Edits to a minibinder against Ribonuclease VapC

The surface this binder covers on Ribonuclease VapC, from Betaproteobacteria, is built from helices and loops, with aromatic and aliphatic side chains lying beside charged ones. The binder is a helical protein of 71 residues that meets this surface mainly through its third helix. All structures and outcomes here are computed, with a prediction rather than an experiment settling each comparison.

Target sequence: MGLVVIDTNVVLDLFVFDDPAVAPLRAALVESRVAWIATEAMREELRRVLDYPHLARRLGATGADVVLADFDRHTRRVEPADKAPFTCRDPDDQRFIDLAVAHGAALLSKDAQVLALARRLVRVGVRVTRSWAPPTEEVGT

Starting binder sequence: QSSEEYEESFIEEIQNDPSLGTFRGVKAKLRQFIREAEAAGNQDALQYYREMLLFAKTGGTPEQLIERIRQ

Computed backbone of the complex, before any changes:
Amino acid sequence: MGLVVIDTNVVLDLFVFDDPAVAPLRAALVESRVAWIATEAMREELRRVLDYPHLARRLGATGADVVLADFDRHTRRVEPADKAPFTCRDPDDQRFIDLAVAHGAALLSKDAQVLALARRLVRVGVRVTRSWAPPTEEVGT
Amino acid sequence: QSSEEYEESFIEEIQNDPSLGTFRGVKAKLRQFIREAEAAGNQDALQYYREMLLFAKTGGTPEQLIERIRQ
Repeated sequence: MGLVVIDTNVVLDLFVFDDPAVAPLRAALVESRVAWIATEAMREELRRVLDYPHLARRLGATGADVVLADFDRHTRRVEPADKAPFTCRDPDDQRFIDLAVAHGAALLSKDAQVLALARRLVRVGVRVTRSWAPPTEEVGT
Repeated sequence: QSSEEYEESFIEEIQNDPSLGTFRGVKAKLRQFIREAEAAGNQDALQYYREMLLFAKTGGTPEQLIERIRQ
């Protein structure tokens, strides 16, 4: 089972915007074909973001609690990682890189500063993509 | 003290600065506004600009970001 780290914007695509592009990711999570790892700091970031004015208005009085419950149901909570030897110019994204590197996890991110590190990250087993695609399913020998 | 005032300032900056035709330039300007809101203790502006920065990270053009703000 592969591990995935998902940045906050992709989490919003998954649980707030219901973006059609995340349907393969949702299926993989529901079917336990990938395990989503996250730290408490990442949950707290999501909680703060759901309180932002346009998101709060979209979600209404109980919507943030539903999103956080979905987050809790689908994540495996893990300890924060030590800083990776790769530094993102956006400090808010560093924790996602650190965790992905520590676990050899795939990293889902739409941020250009994170994607700029993709070539270096793949050398340590961390694939960075904007969207999830299922692996090729073949019966191997 | 309404989000409309902060929105109008942000839109004016994007429209009047050709360097803000890039996704990176828009994000840099939003970080500047966040620093100014923090220094002023202006929590309403801070929450507004932080949300706009979040949206800017998901991609799209500066025109798409302006359209989203105006809704």

Each variant is made from, and compared with, the baseline, meaning the best design so far.

1. Q: Binder F55, in the third helix, rests against target F17, H54 and L55. Is the F55L variant predicted to hold the target more tightly? A: No, its predicted grip loosens greatly, and the starting design stays the baseline. The variant cannot be placed reliably on the target. Leucine is still hydrophobic, so this spot probably needs the size or flat face of the ring.

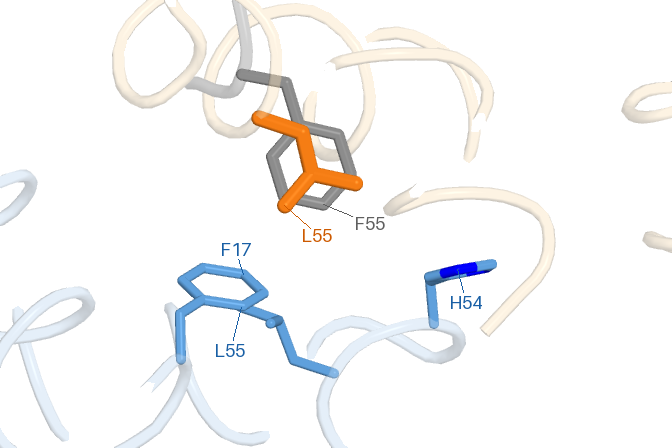
Binder edit F55L is shown with the old side chain in gray, the new one in orange, and target F17, H54 and L55 in blue. Each close-up shows one of several predicted models, with close polar atoms joined by dashes; a bond that most other predictions lack is treated as absent in the text.

2. Q: Binder R31 forms a salt bridge with target D90, and binder Q71 grazes target R57. Binder E51 lies against target Y52, P53 and H54, hydrogen bonding to H54 and to the backbone of H54 and L55. Are R31K, E51D and Q71H together predicted to strengthen or weaken binding? A: To weaken it greatly, with no dependable bound arrangement. Aspartate keeps the charge but may be too short to reach the target backbone, though the other edits could share the blame.

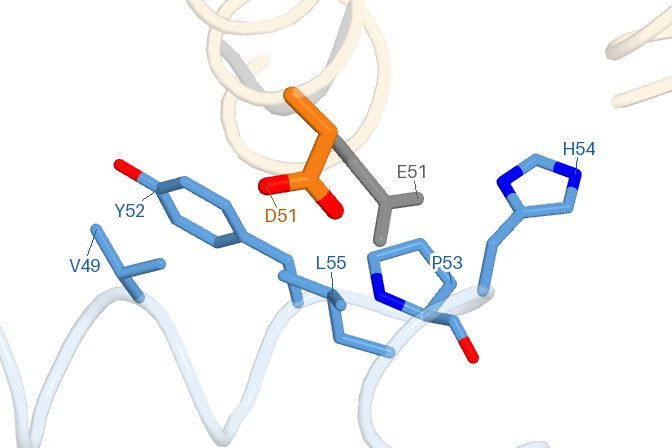
Binder edit E51D is overlaid on the baseline pose beside target Y52, P53, H54 and L55.

3. Q: Binder R31 pairs with target D90, binder Q47 leans on target Y52, and binder L54 nestles among target N9, L12, V49 and Y52. Does predicted binding go down after R31A, Q47F and L54D? A: Yes, steeply, and the modelled placement becomes uncertain. Putting a carboxylate in a mostly nonpolar site is a likely cost, but it cannot be separated from losing the arginine or adding the ring.

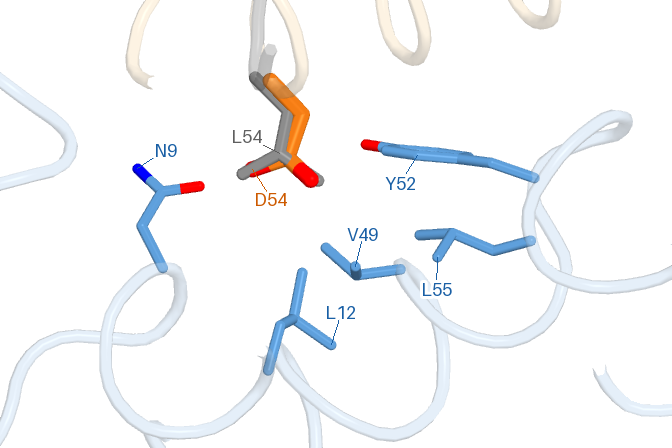
Binder edit L54D is overlaid on the baseline pose among target N9, L12, V49 and Y52.

4. Q: Binder Y48 touches target H54, binder E51 bonds to the target backbone, and binder L54 fills the site by target V49. Are Y48I, E51W and L54H bad news for binding? A: Yes, predicted binding suffers badly, and no trustworthy complex emerges. Tryptophan cannot accept hydrogen bonds as glutamate does, and histidine is more polar than leucine, so either might contribute.

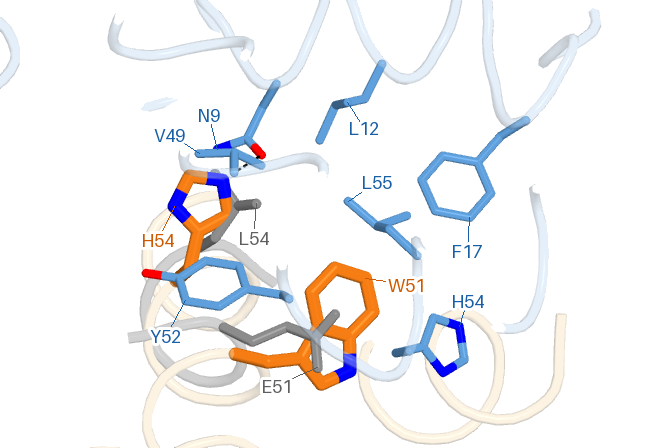
Binder edits L54H and E51W appear with target N9, L12, V49, Y52 and H54.

5. Q: Binder R24, in the second helix, only brushes target Q113, while binder Q47 contacts target Y52. What is the verdict on R24E with Q47Y? A: Detrimental to predicted binding. Binder Y47 lies against target Y52 and P53 and hydrogen bonds to the backbone of target D51, while binder E24 skims target A112 and Q113. These added contacts do not explain the loss. The charge reversal might be unfavorable near the target's acidic residues, but it is not tested alone.

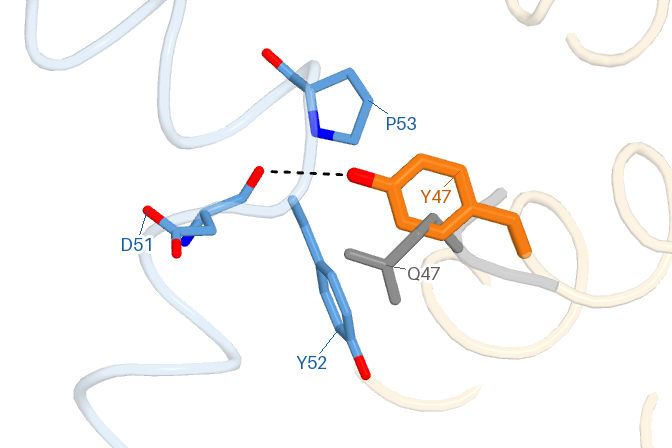
Binder edit Q47Y appears beside target D51, Y52 and P53.

6. Q: Binder Y48 and E51 both meet target H54, and binder L54 sits against target L12 and V49. Is a variant with Y48S, E51K and L54R expected to hold on more tightly? A: No, its expected grip is far looser, and where it sits is unresolved. Lysine cannot replace a hydrogen bond acceptor, and arginine brings charge to a greasy patch. Both plausibly hurt, as might removing the tyrosine ring.

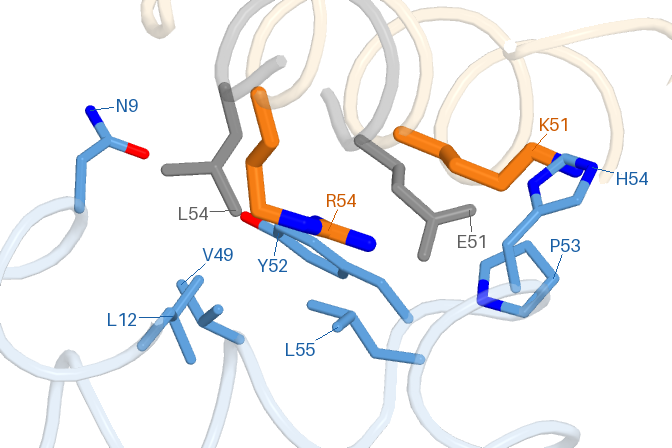
Binder edits L54R and E51K are overlaid on the baseline pose near target L12, V49, Y52 and H54.

7. Q: Binder L54 reaches target N9, L12, V49 and Y52. Is L54V alone predicted to strengthen or weaken binding? A: To weaken it sharply, leaving no reliable model of the complex. Being hydrophobic is evidently not enough here. Valine is shorter, branches next to the backbone and favors helices less, so it probably fails to fill the space as leucine does.

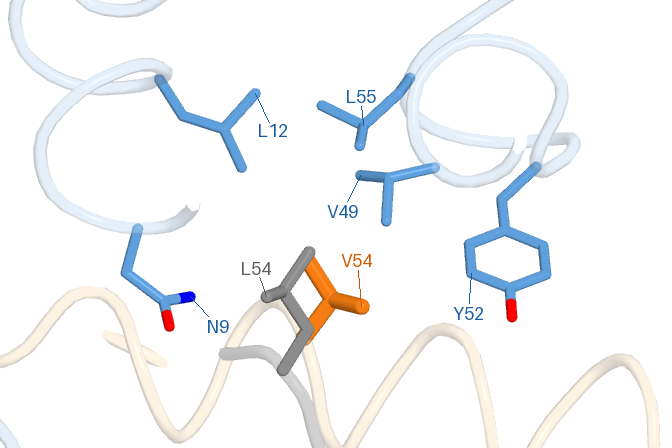
Binder edit L54V appears among target N9, L12, V49 and Y52.

8. Q: Binder T58, at the end of the third helix, touches target N9. Does predicted binding go down after T58A? A: No, it goes up, and this variant becomes the baseline. Binder A58 still touches target N9. Elsewhere, binder S3 gains a hydrogen bond to target R57 and binder K57 a salt bridge to target D93, while binder Y48 leaves target H54. A smaller residue that favors helices may let the binder settle more comfortably.

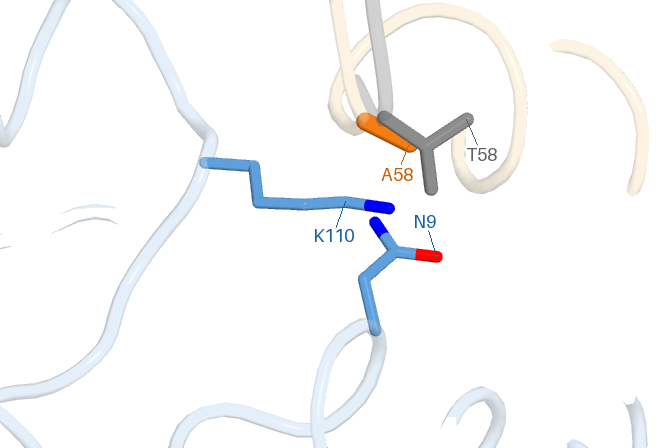
Binder edit T58A appears beside target N9 and K110.

9. Q: Binder E51 contacts target Y52, P53 and H54 and bonds to the backbone of target H54 and L55. Is E51L bad news for binding? A: Yes, predicted binding suffers. Binder L51 fits against target Y52, H54 and L55, but the hydrogen bonds vanish and binder L54 loses target Y52. A new salt bridge from binder R68 to target D19 does not make up the difference. Glutamate probably caps the exposed backbone amides at the start of a target helix, which leucine cannot do.

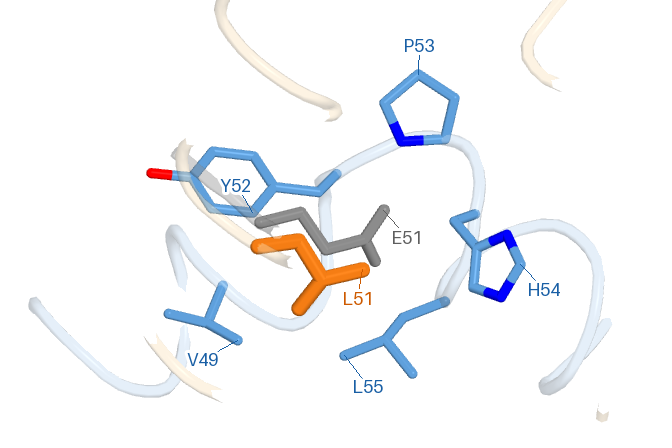
Binder edit E51L appears with target Y52, P53, H54 and L55.

10. Q: Binder R50 lies along target Y52, and binder I69, in the fourth helix, hydrogen bonds through its backbone to target H54. What is the verdict on R50I with I69Q? A: Strongly detrimental in the prediction, which finds no convincing placement. Isoleucine may cover the tyrosine poorly, or glutamine may disturb how the fourth helix sits. This pair cannot distinguish the two.

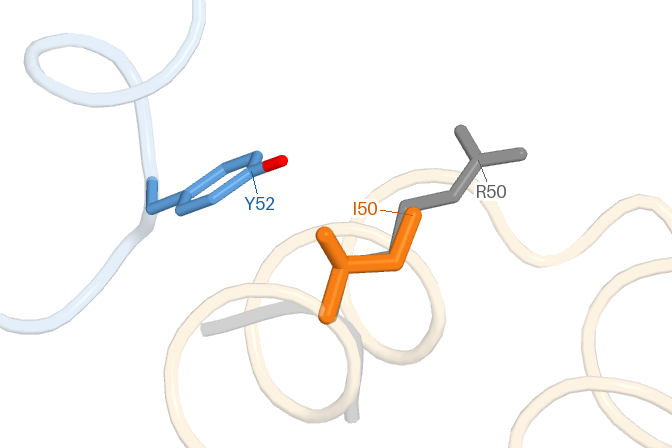
Binder edit R50I is overlaid on the baseline pose next to target Y52.

11. Q: Binder Q47, E51 and L54 all touch target Y52, with E51 also bonding to the target backbone and L54 reaching target N9 and V49. Is a variant with Q47I, E51I and L54Q predicted to grip more tightly? A: No, its predicted grip is much weaker, and its contacts are too uncertain to read. The loss agrees with the single edits at binder positions 51 and 54, which suggest a need for an acceptor at the first and a well-fitted nonpolar group at the second.

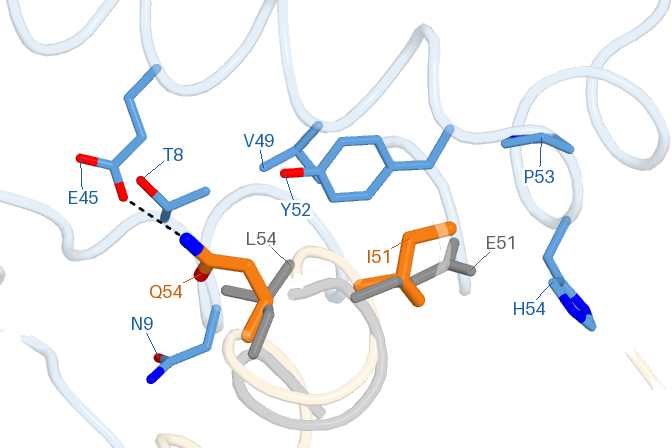
Binder edits L54Q and E51I appear with target N9, V49, Y52 and H54.

12. Q: Binder E51 bonds to the backbone of target H54 and L55, and binder A58 meets target N9. Are E51I and A58E predicted to strengthen or weaken binding? A: To weaken it greatly, and the binder shifts on the target. Binder I51 touches only target V49 and Y52, while binder R50 and L54 lose that tyrosine. Binder E58 gains a hydrogen bond to target N9 and a salt bridge to target K110. These new bonds apparently cannot repay the lost backbone bonds and the displaced helix.

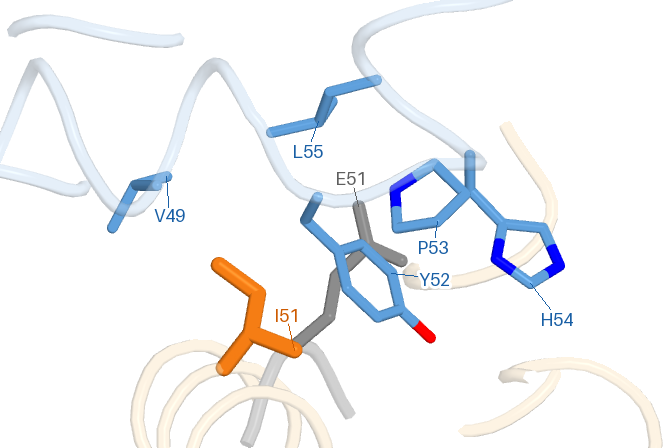
Binder edit E51I appears with target V49, Y52, H54 and L55.

13. Q: Binder Q47 rests on target Y52, one helical turn from binder E51 and its bonds to the target backbone. Does predicted binding go down after Q47E and E51L? A: Yes, it goes down. Binder E47 keeps the tyrosine contact, and binder L51 again meets target Y52, H54 and L55 without hydrogen bonds. The result resembles E51L alone, suggesting that a carboxylate at position 47 cannot stand in for the one at 51.

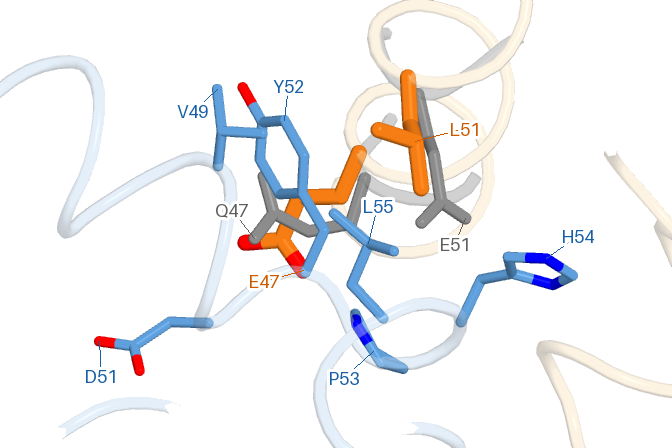
Binder edits E51L and Q47E appear with target Y52, P53, H54 and L55.

14. Q: Binder S3, in the first helix, touches target P53 and hydrogen bonds to target R57, while binder E51 engages target Y52 through L55. Are S3E and E51A bad news for binding? A: Yes, predicted binding suffers severely, with no settled position for the binder. Alanine offers neither glutamate's hydrogen bonds nor leucine's bulk, which may explain a larger loss than with E51L, although S3E could contribute.

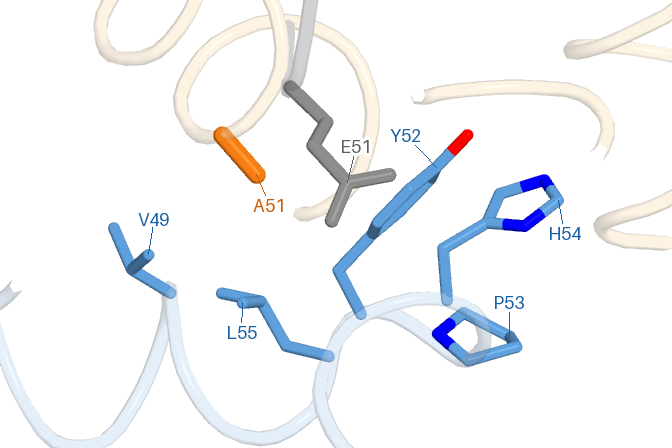
Binder edit E51A appears with target Y52, P53, H54 and L55.

15. Q: Binder S3 contacts target P53 and R57, binder R50 covers target Y52, and binder L54 meets target N9, V49 and Y52. What is the verdict on S3D, R50G and L54F? A: Highly detrimental to predicted binding. Binder F54 reaches target T8, N9, L12, V49 and Y52, but binder D3 and G50 scarcely meet the target, and binder F55 loses target H54. The larger ring may crowd the site, and glycine may loosen the helix. No edit is isolated.

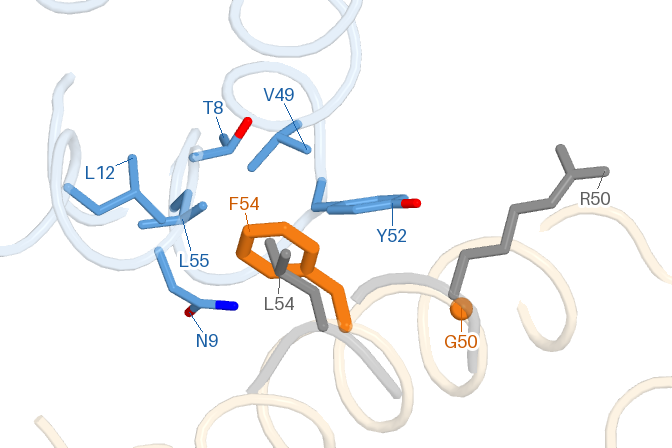
Binder edits L54F and R50G appear with target T8, N9, L12, V49 and Y52.

16. Q: Binder F23, in the second helix, has no lasting target contact, and the terminal binder residue Q71 just brushes target H54. Is the variant with F23I and Q71D predicted to hold on more tightly? A: Yes, its predicted grip tightens, and both edits join T58A in the baseline. Binder I23 remains out of contact, and binder D71 still only grazes target H54, so the contacts do not explain the gain. A change in the binder's internal packing or overall charge is possible.

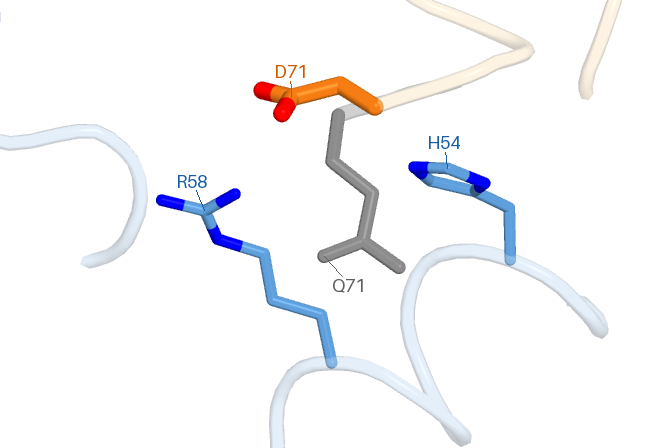
Binder edit Q71D appears near target H54 and R58.

17. Q: Binder F33, in the second helix, and binder G59, in a loop, make no consistent target contact, while binder Y48 lightly touches target P53. Are F33L, Y48E and G59F predicted to strengthen or weaken binding? A: To strengthen it greatly, and all three enter the baseline. Binder E48 and Q47 now rest on target P53, binder E7 hydrogen bonds to target H54, and binder D71 pairs with target R58. Salt bridges from binder K27 to target D111 and binder K57 to target D93 disappear. Binder L33 and F59 stay off the target and may act through the fold, but no single edit can take the credit.

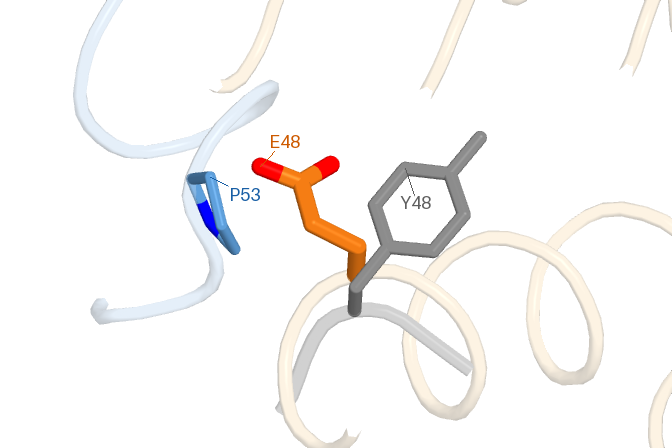
Binder edit Y48E appears beside target P53.

18. Q: Binder D71 forms a salt bridge with target R58. Does predicted binding go down after D71Q? A: No, it stays about level, and the baseline keeps D71. Binder Q71 only skims target F17, H54 and R58, while binder R68 gains a salt bridge to target D13. The terminal salt bridge seems dispensable or replaceable. This hints that F23I mattered more in variant 16, though the surrounding sequence has since changed.

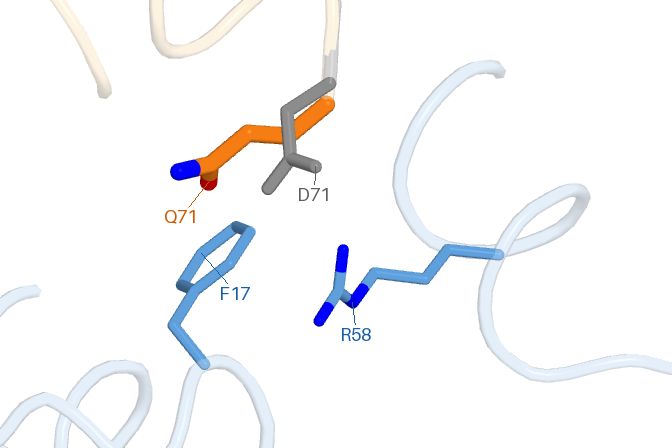
Binder edit D71Q appears near target F17 and R58.

The best design is variant 17, which carries F23I, F33L, Y48E, T58A, G59F and Q71D and is predicted to bind far better than the start.

Its sequence: QSSEEYEESFIEEIQNDPSLGTIRGVKAKLRQLIREAEAAGNQDALQEYREMLLFAKAFGTPEQLIERIRD

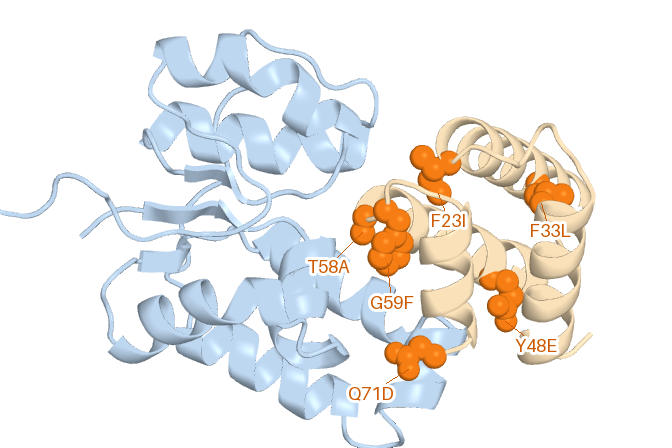
The whole final complex shows the target in pale blue and the binder in pale orange, with side chains that differ from the start as orange spheres.

Against this target, the predictions favor an interface carried by binder positions 51, 54 and 55, on one face of the third helix. Position 51 does best with glutamate, which reaches the backbone of target H54 and L55. Position 54 favors leucine against target N9, V49 and Y52, and position 55 favors phenylalanine against target F17, H54 and L55. One turn further on, a small alanine suits position 58 beside target N9.

Around that core, the favored design keeps binder Q47 and R50 on target Y52, binder E48 on target P53, and binder S3 and E7 near target R57, although none is tested alone. Binder I23, L33 and F59 are likewise supported only as parts of groups, and position 71 accepts either aspartate or glutamine.

The predictions argue against replacing the glutamate at binder position 51, shrinking the hydrophobic side chains at 54 or 55 and, on the evidence of combined edits, putting polar or charged groups at 54. They also discourage trading any of these core contacts for an extra salt bridge at the rim.